Interviewer: The target is a CSD domain-containing protein from Alphaproteobacteria: MNDRKSGKAVRKKITATVKFFDEAKGFGFVSPEDGSPDAFVHISVLQDTSYTELAEGMRIVCDLADGDRGPQVAAIHEPEDGEVAAPVGQAVEIEGVVVTFVPEHKYGFVAPDGGGKEVFLHIKMLERSEVDMEKFGIDARVRCVVRRGLKGPIADSLELI

The starting antibody Fv, numbered sequentially along each chain, is: VH: QVQLVQSGAEVKKPGASVKVSCKAFGYTFTDYFIHWVRQAPGQGLEWVGWILPEPGYVNYAQKFQGRVTMTRDTSISTAYMELSRLRSDDTAVYYCARLRVSPLAFDIWGQGTMVTVSS VL: DIQMTQSPSSVSASVGDRVTIACRASESIGNYLNWYQQRPGKAPQLLIYAASNLQSGVPSRFSGSGSGTDFTLTINSLQPEDFATYYCQQAKGTTVTFGGGTKLEIK

In silico complex, binder last:
Amino acid sequence: MNDRKSGKAVRKKITATVKFFDEAKGFGFVSPEDGSPDAFVHISVLQDTSYTELAEGMRIVCDLADGDRGPQVAAIHEPEDGEVAAPVGQAVEIEGVVVTFVPEHKYGFVAPDGGGKEVFLHIKMLERSEVDMEKFGIDARVRCVVRRGLKGPIADSLELI
Amino acid sequence: QVQLVQSGAEVKKPGASVKVSCKAFGYTFTDYFIHWVRQAPGQGLEWVGWILPEPGYVNYAQKFQGRVTMTRDTSISTAYMELSRLRSDDTAVYYCARLRVSPLAFDIWGQGTMVTVSS
Amino acid sequence: DIQMTQSPSSVSASVGDRVTIACRASESIGNYLNWYQQRPGKAPQLLIYAASNLQSGVPSRFSGSGSGTDFTLTINSLQPEDFATYYCQQAKGTTVTFGGGTKLEIK
Repeated sequence: MNDRKSGKAVRKKITATVKFFDEAKGFGFVSPEDGSPDAFVHISVLQDTSYTELAEGMRIVCDLADGDRGPQVAAIHEPEDGEVAAPVGQAVEIEGVVVTFVPEHKYGFVAPDGGGKEVFLHIKMLERSEVDMEKFGIDARVRCVVRRGLKGPIADSLELI
Repeated sequence: QVQLVQSGAEVKKPGASVKVSCKAFGYTFTDYFIHWVRQAPGQGLEWVGWILPEPGYVNYAQKFQGRVTMTRDTSISTAYMELSRLRSDDTAVYYCARLRVSPLAFDIWGQGTMVTVSS
Repeated sequence: DIQMTQSPSSVSASVGDRVTIACRASESIGNYLNWYQQRPGKAPQLLIYAASNLQSGVPSRFSGSGSGTDFTLTINSLQPEDFATYYCQQAKGTTVTFGGGTKLEIK
């Protein structure tokens, strides 16, 4: 955050939609919902956030600063607790095995049968899916509906199989 | 083969301006940020700012805000840094450096341009 | 801005010695820390990136460690060509700060 004497103003907690983000070149743009001009996003604003990507169409909450060539994103805020950022791409169904379950910290992971990244589970999702918690645990076989989330693949629903 | 080649040494009087060039060879100029870093004689490195050649966005260190302008000409793969209202403590070697994004680091540096400001 | 403090400001050592150089950030910068070597009269060169990764072509006698606020560059078995000044640089955020430098002199 900059000194406000004669320089850049910062507008806080502006909702914006990702237009694009080019990871190889290290930049992108977002469109603020308040009608202000598109804002430049430097890859470094993702440092120390839980965002693993900025996909086209994602809605984010950010701070905007005036730059010499137009507005720039100064910070990207974490989603509110319990919110899942809007997904990109289609939900897919997978089968797999629970490989991590830490109920005191409210999370777990599923290893998909087909390989690839482990799928994140939140205990609230297990509650919504009405999973029999007496049968759920490490080594349980499950079927998940999986969507791409901000932090990687996340289970949207789960059933024991 | 990948290199940054800078313009030659400059001698200026206080109050003047200087414009240093940095030409890129052996890579796609528009794919990388270019940073400018200076070093006063016998002193450490001081960051001046960066430019992203396409679409031309810049960010300047607060110390230089209002006195520095970074531009480029993508048709000749060249970045420029102009510093105005020069004073004796602007005497330094000015480097351009390419930013590698993944992970962030200056992987290619120009040879440096000596700018001397004296009465 | 994030302040970067290097110590010592200079060190004299003999060929074959082990040398350590410290760098401290005024706030946590994770592993977003680079090291550069600058030989007399030359531009800096990238030595270590992301706190501990050797740049291609850098001898294995160089190593980096640390995270958060405290970082160390180590040179094992010092060689004559290691006579240079070493700088740390934070790579957190859109701005850049260098440490003040450490001049390594070979006895």

Designer: All structures and binding outcomes here are computed predictions, not measurements.

Interviewer: Does the heavy D31E design outperform the starting one?

Designer: No, it is predicted to bind far worse. Heavy D31, in CDR-H1, forms a salt bridge with target K25, while the mutant has no reliable placement. Glutamate keeps the charge but adds a carbon, so reach may matter. The start remains the working design.

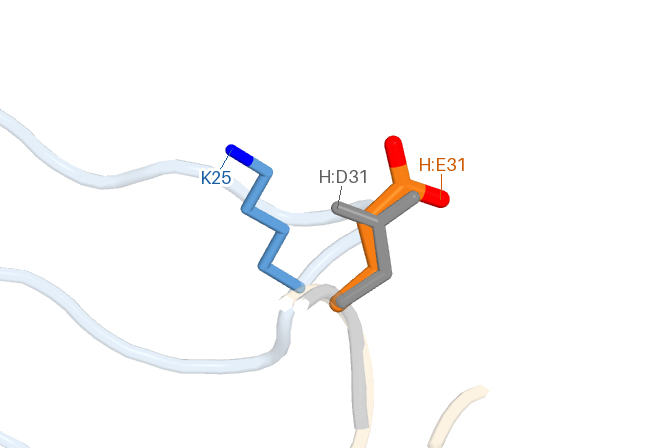
Heavy D31E near target K25, with the old side chain gray, the new one orange and target residues blue. Only one of the repeated predictions is pictured each time, with dashes for its possible hydrogen bonds; the discussion ignores those that don't recur across predictions.

Interviewer: Suppose heavy F33D and V101W are both present. Is it a poorer binder?

Designer: Yes, a far poorer one in the prediction, with no clear pose. Heavy F33 rests against target F40 and H42, and heavy V101, in CDR-H3, against target G26 and I43. Buried charge or extra bulk could be responsible.

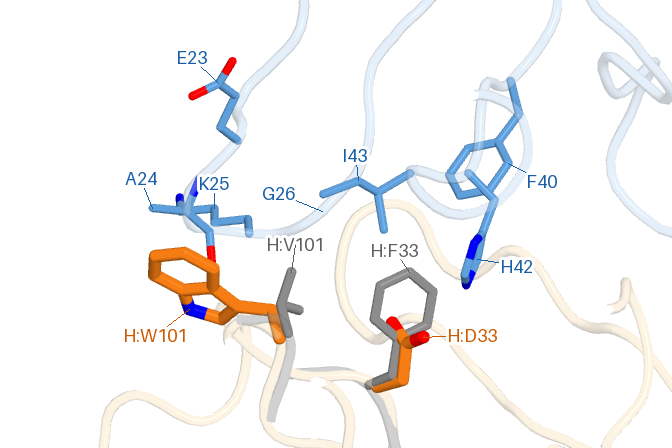
Heavy F33D and V101W overlaid on the earlier pose, near target G26, F40, H42 and I43.

Interviewer: How would heavy F33L fare?

Designer: Likely far worse, and its placement is uncertain. Leucine keeps this CDR-H1 position hydrophobic, which suggests that target F40 and H42 need a flat ring against their own.

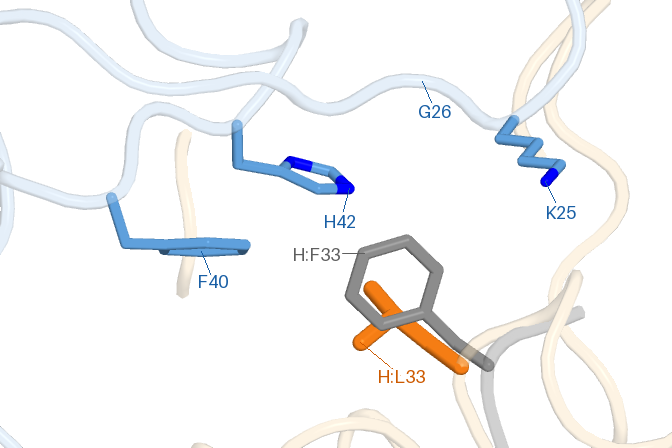
Heavy F33L near target F40 and H42.

Interviewer: Does light T94M give the target a stronger partner?

Designer: Yes, a stronger predicted partner, and it becomes the working design. Either residue at this CDR-L3 position touches target H42 and hydrogen-bonds through its backbone to target S44. Elsewhere, heavy Y57 gains hydrogen bonds to the backbone of target G70 and P71 but leaves target F29, and other backbone bonds come and go. Flexible methionine may let the interface settle differently.

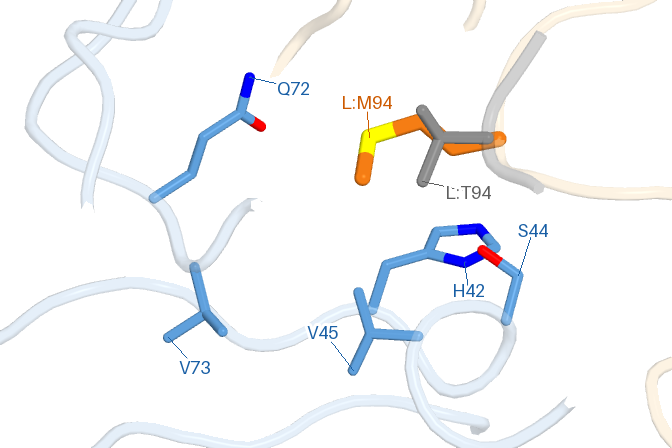
Light T94M near target H42, S44 and V45.

Interviewer: Is binding lower or higher after heavy D31I?

Designer: Predicted binding is far lower, with no dependable pose. Isoleucine cannot replace the salt bridge to target K25. Together with the glutamate result, this suggests that both charge and length count.

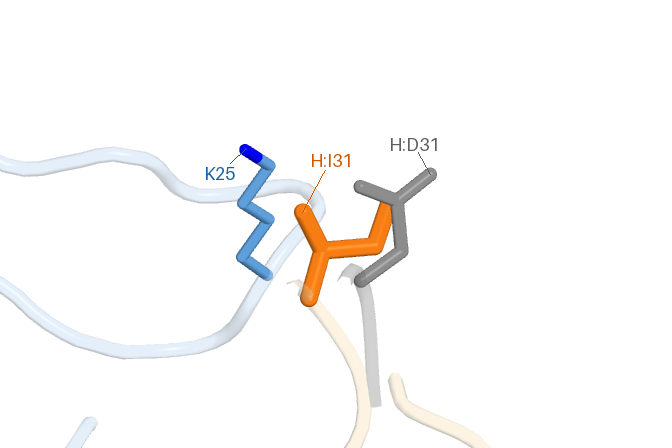
Heavy D31I overlaid on the earlier pose, near target K25.

Interviewer: Does heavy L104T outperform the working design?

Designer: No, it is expected to fall far short. Heavy L104, in CDR-H3, only grazes target H42, I43, S44 and Q47, and the mutant cannot be placed reliably. Such faint contacts don't explain the loss; perhaps leucine supports the loop's shape.

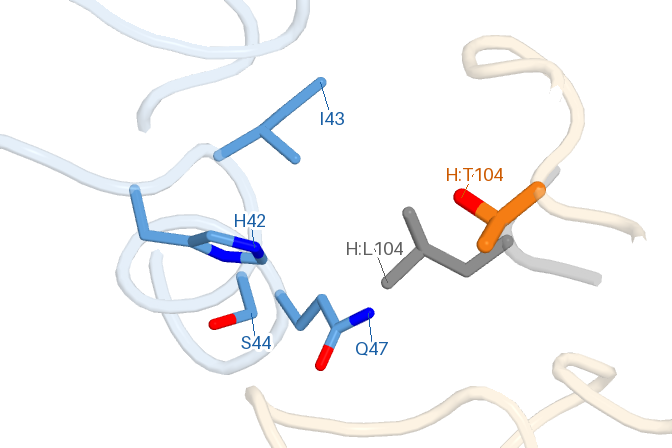
Heavy L104T near target H42, I43, S44 and Q47.

Interviewer: Suppose it has heavy F33H. Does binding suffer?

Designer: Yes, severely in the prediction, and the pose is unresolved. In the working design, heavy F33 lies against target G26, F40 and H42. Histidine keeps a ring but is smaller and more polar, so aromaticity alone seems insufficient.

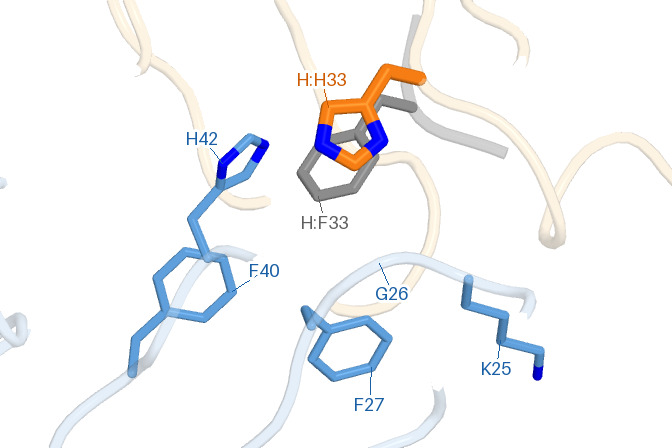
Heavy F33H near target G26, F40 and H42.

Interviewer: Were it to carry heavy F33H with heavy Y57L, how would it fare?

Designer: Likely far worse, with no trustworthy pose. Heavy Y57, in CDR-H2, contacts target F40, R69 and G70 and hydrogen-bonds to the target backbone. Leucine lacks its ring and hydroxyl, but heavy F33H is already so damaging that leucine's effect is unknown.

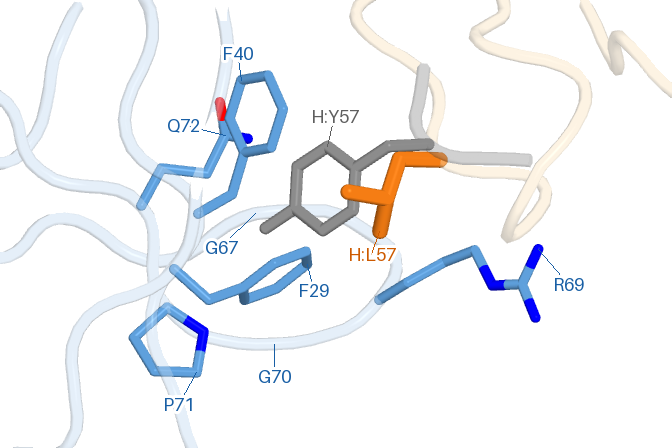
Heavy Y57L near target F40, R69, G70 and P71.

Interviewer: Do heavy T28N and light G93I together make a stronger partner?

Designer: No, a much weaker one by prediction, and its contacts are uncertain. Heavy T28, in CDR-H1, has no consistent target contact, whereas the backbone of light G93 bonds to target Q47. A branched side chain might distort CDR-L3, though neither mutation is tested alone.

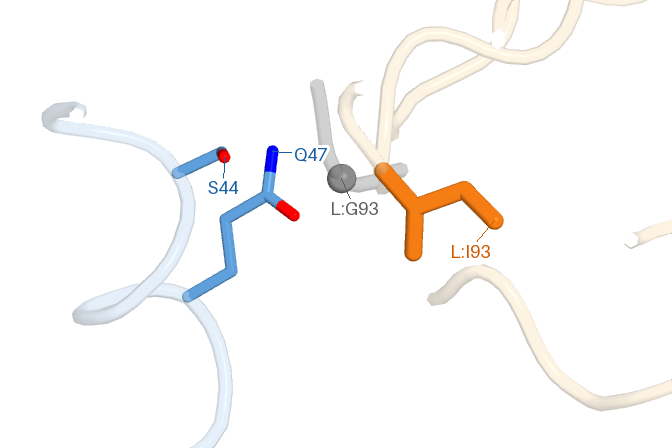
Light G93I overlaid on the earlier pose, near target S44 and Q47.

Interviewer: Is binding lower or higher with heavy L52Q?

Designer: Higher, as modelled, so it joins light T94M in the working design. Like leucine, this CDR-H2 glutamine sits against target F27 and F40. Nearby, heavy E54 gains a salt bridge to target K25 and contact with target F27, and heavy P55 reaches target F40, although heavy Y57 and Y60 lose hydrogen bonds. Glutamine may help by repositioning the loop.

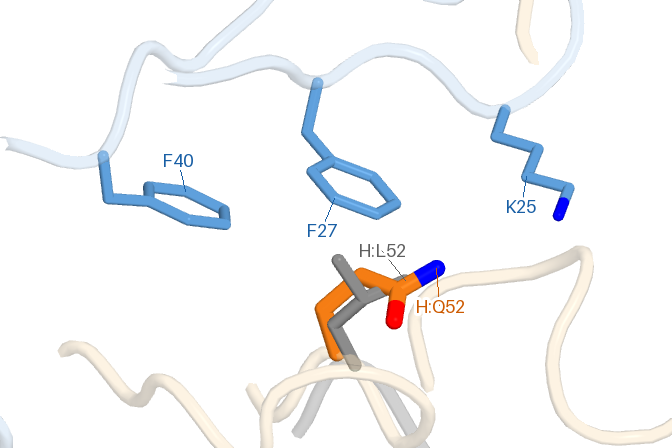
Heavy L52Q near target K25, F27 and F40.

Interviewer: Does heavy F33V beat that design?

Designer: No, its computed binding is far worse, without a convincing pose. Valine is probably too short to cover target G26, F40 and H42 as phenylalanine does.

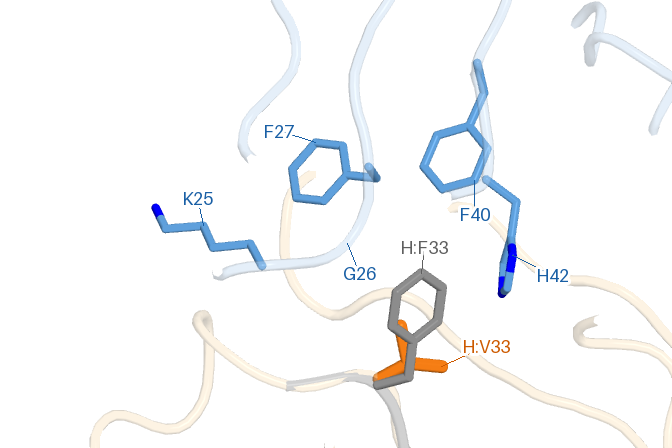
Heavy F33V overlaid on the earlier pose, near target G26, F40 and H42.

Interviewer: Suppose heavy Q52L comes with light M94S. Is that a poorer binder?

Designer: Yes, it is predicted to be poorer. Both positions keep their own contacts, but those gained by heavy E54 and P55 disappear. That fits glutamine organizing the loop, though serine's share can't be separated.

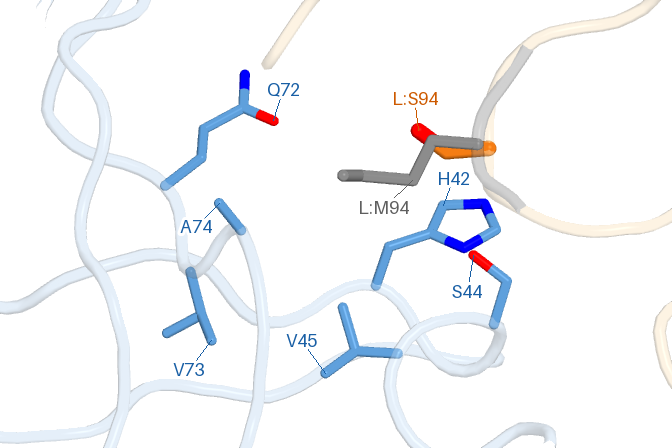
Light M94S near target H42, S44 and V45.

Interviewer: How would light Y32H with light G93S fare?

Designer: Likely far worse. In CDR-L1, histidine keeps tyrosine's contact with target Q47 and adds a hydrogen bond to target D48. But serine merely brushes target S44, where glycine's backbone bonds to both S44 and Q47 in the working design. Heavy Q52 also leaves target F40, and heavy E54 leaves target K25 and F27. Losing glycine's flexibility is a plausible but unproven cause.

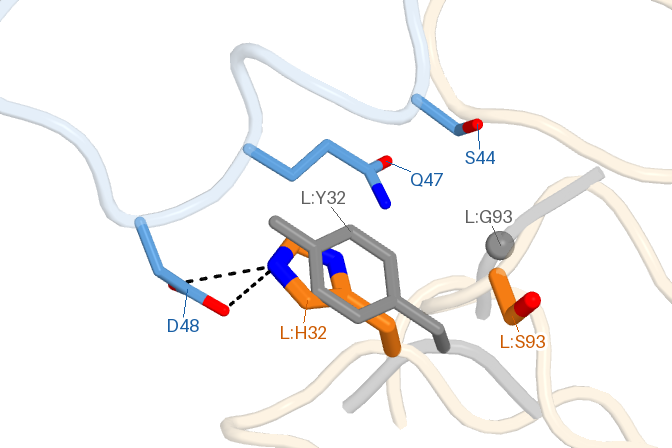
Light Y32H and G93S near target S44, Q47 and D48.

Interviewer: Does heavy G56R give the target a stronger partner?

Designer: No, a far weaker one is predicted. This CDR-H2 position keeps its backbone bond to target R69, but heavy E54 loses target K25 and F27, and heavy P55 loses target F40. Repulsion between the two arginines may displace the loop.

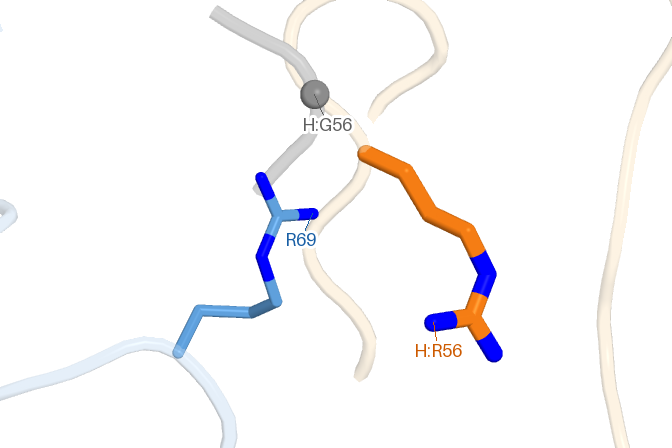
Heavy G56R near target R69.

Interviewer: Is binding lower or higher after heavy P55V plus heavy F106L?

Designer: Predicted binding is higher, and both enter the working design. Valine keeps proline's contacts with target F27, F29 and F40, and heavy F33 now also reaches target F27. Heavy position 106, in CDR-H3, has no steady target contact with either residue. A more pliable CDR-H2 or altered internal packing could help, so neither mutation gets sole credit.

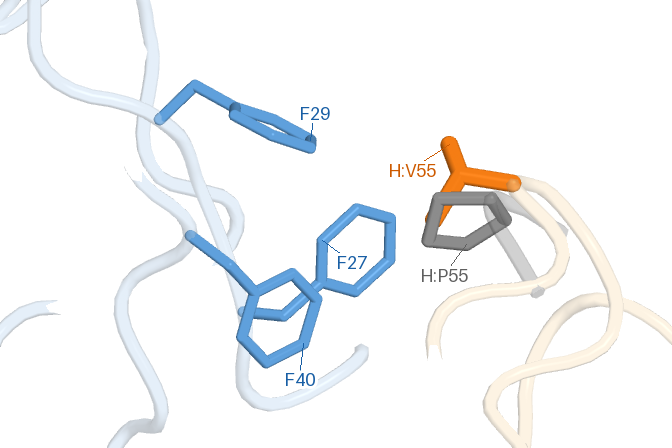
Heavy P55V near target F27, F29 and F40.

Interviewer: Does heavy G56E outperform the working design?

Designer: No, predicted performance is on par, so glycine stays. The backbone bond to target R69 persists, with no new salt bridge. A side chain apparently fits here, which points to charge as arginine's problem.

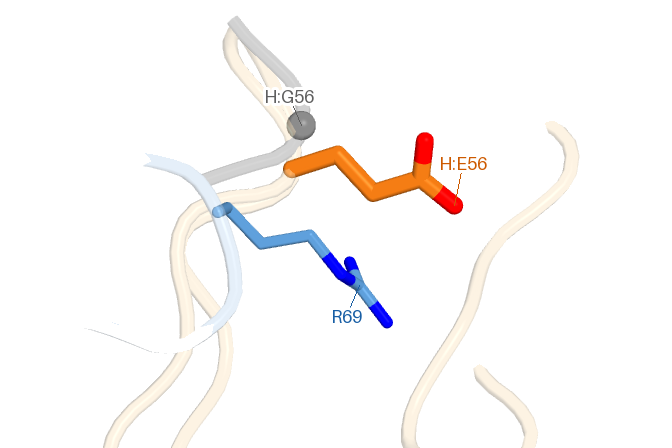
Heavy G56E near target R69.

Interviewer: Which design is best overall?

Designer: The one with light T94M and heavy L52Q, P55V and F106L. It is predicted to bind far better than the start, with a confidently modelled interface: VH: QVQLVQSGAEVKKPGASVKVSCKAFGYTFTDYFIHWVRQAPGQGLEWVGWIQPEVGYVNYAQKFQGRVTMTRDTSISTAYMELSRLRSDDTAVYYCARLRVSPLALDIWGQGTMVTVSS VL: DIQMTQSPSSVSASVGDRVTIACRASESIGNYLNWYQQRPGKAPQLLIYAASNLQSGVPSRFSGSGSGTDFTLTINSLQPEDFATYYCQQAKGMTVTFGGGTKLEIK

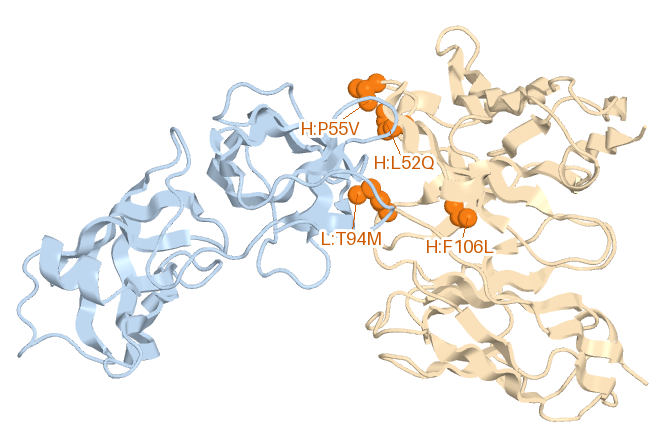
The final complex, with the target pale blue, the binder pale orange and side chains that differ from the start as orange spheres.

Interviewer: What does this target want from a binder?

Designer: The predictions favor covering its aromatic patch of F27, F29, F40 and H42 with heavy F33, W50, Q52, V55 and Y57, a mix of large rings and smaller uncharged side chains. Around that patch, they favor acidic heavy D31 and E54 facing target K25, light M94 against target H42, and a CDR-L3 backbone able to bond to target S44 and Q47, probably helped by glycine at light 93. They argue against replacing heavy F33 with anything smaller or more polar, lengthening or neutralizing heavy D31, putting threonine at heavy 104, or placing a positive charge at heavy 56, beside target R69.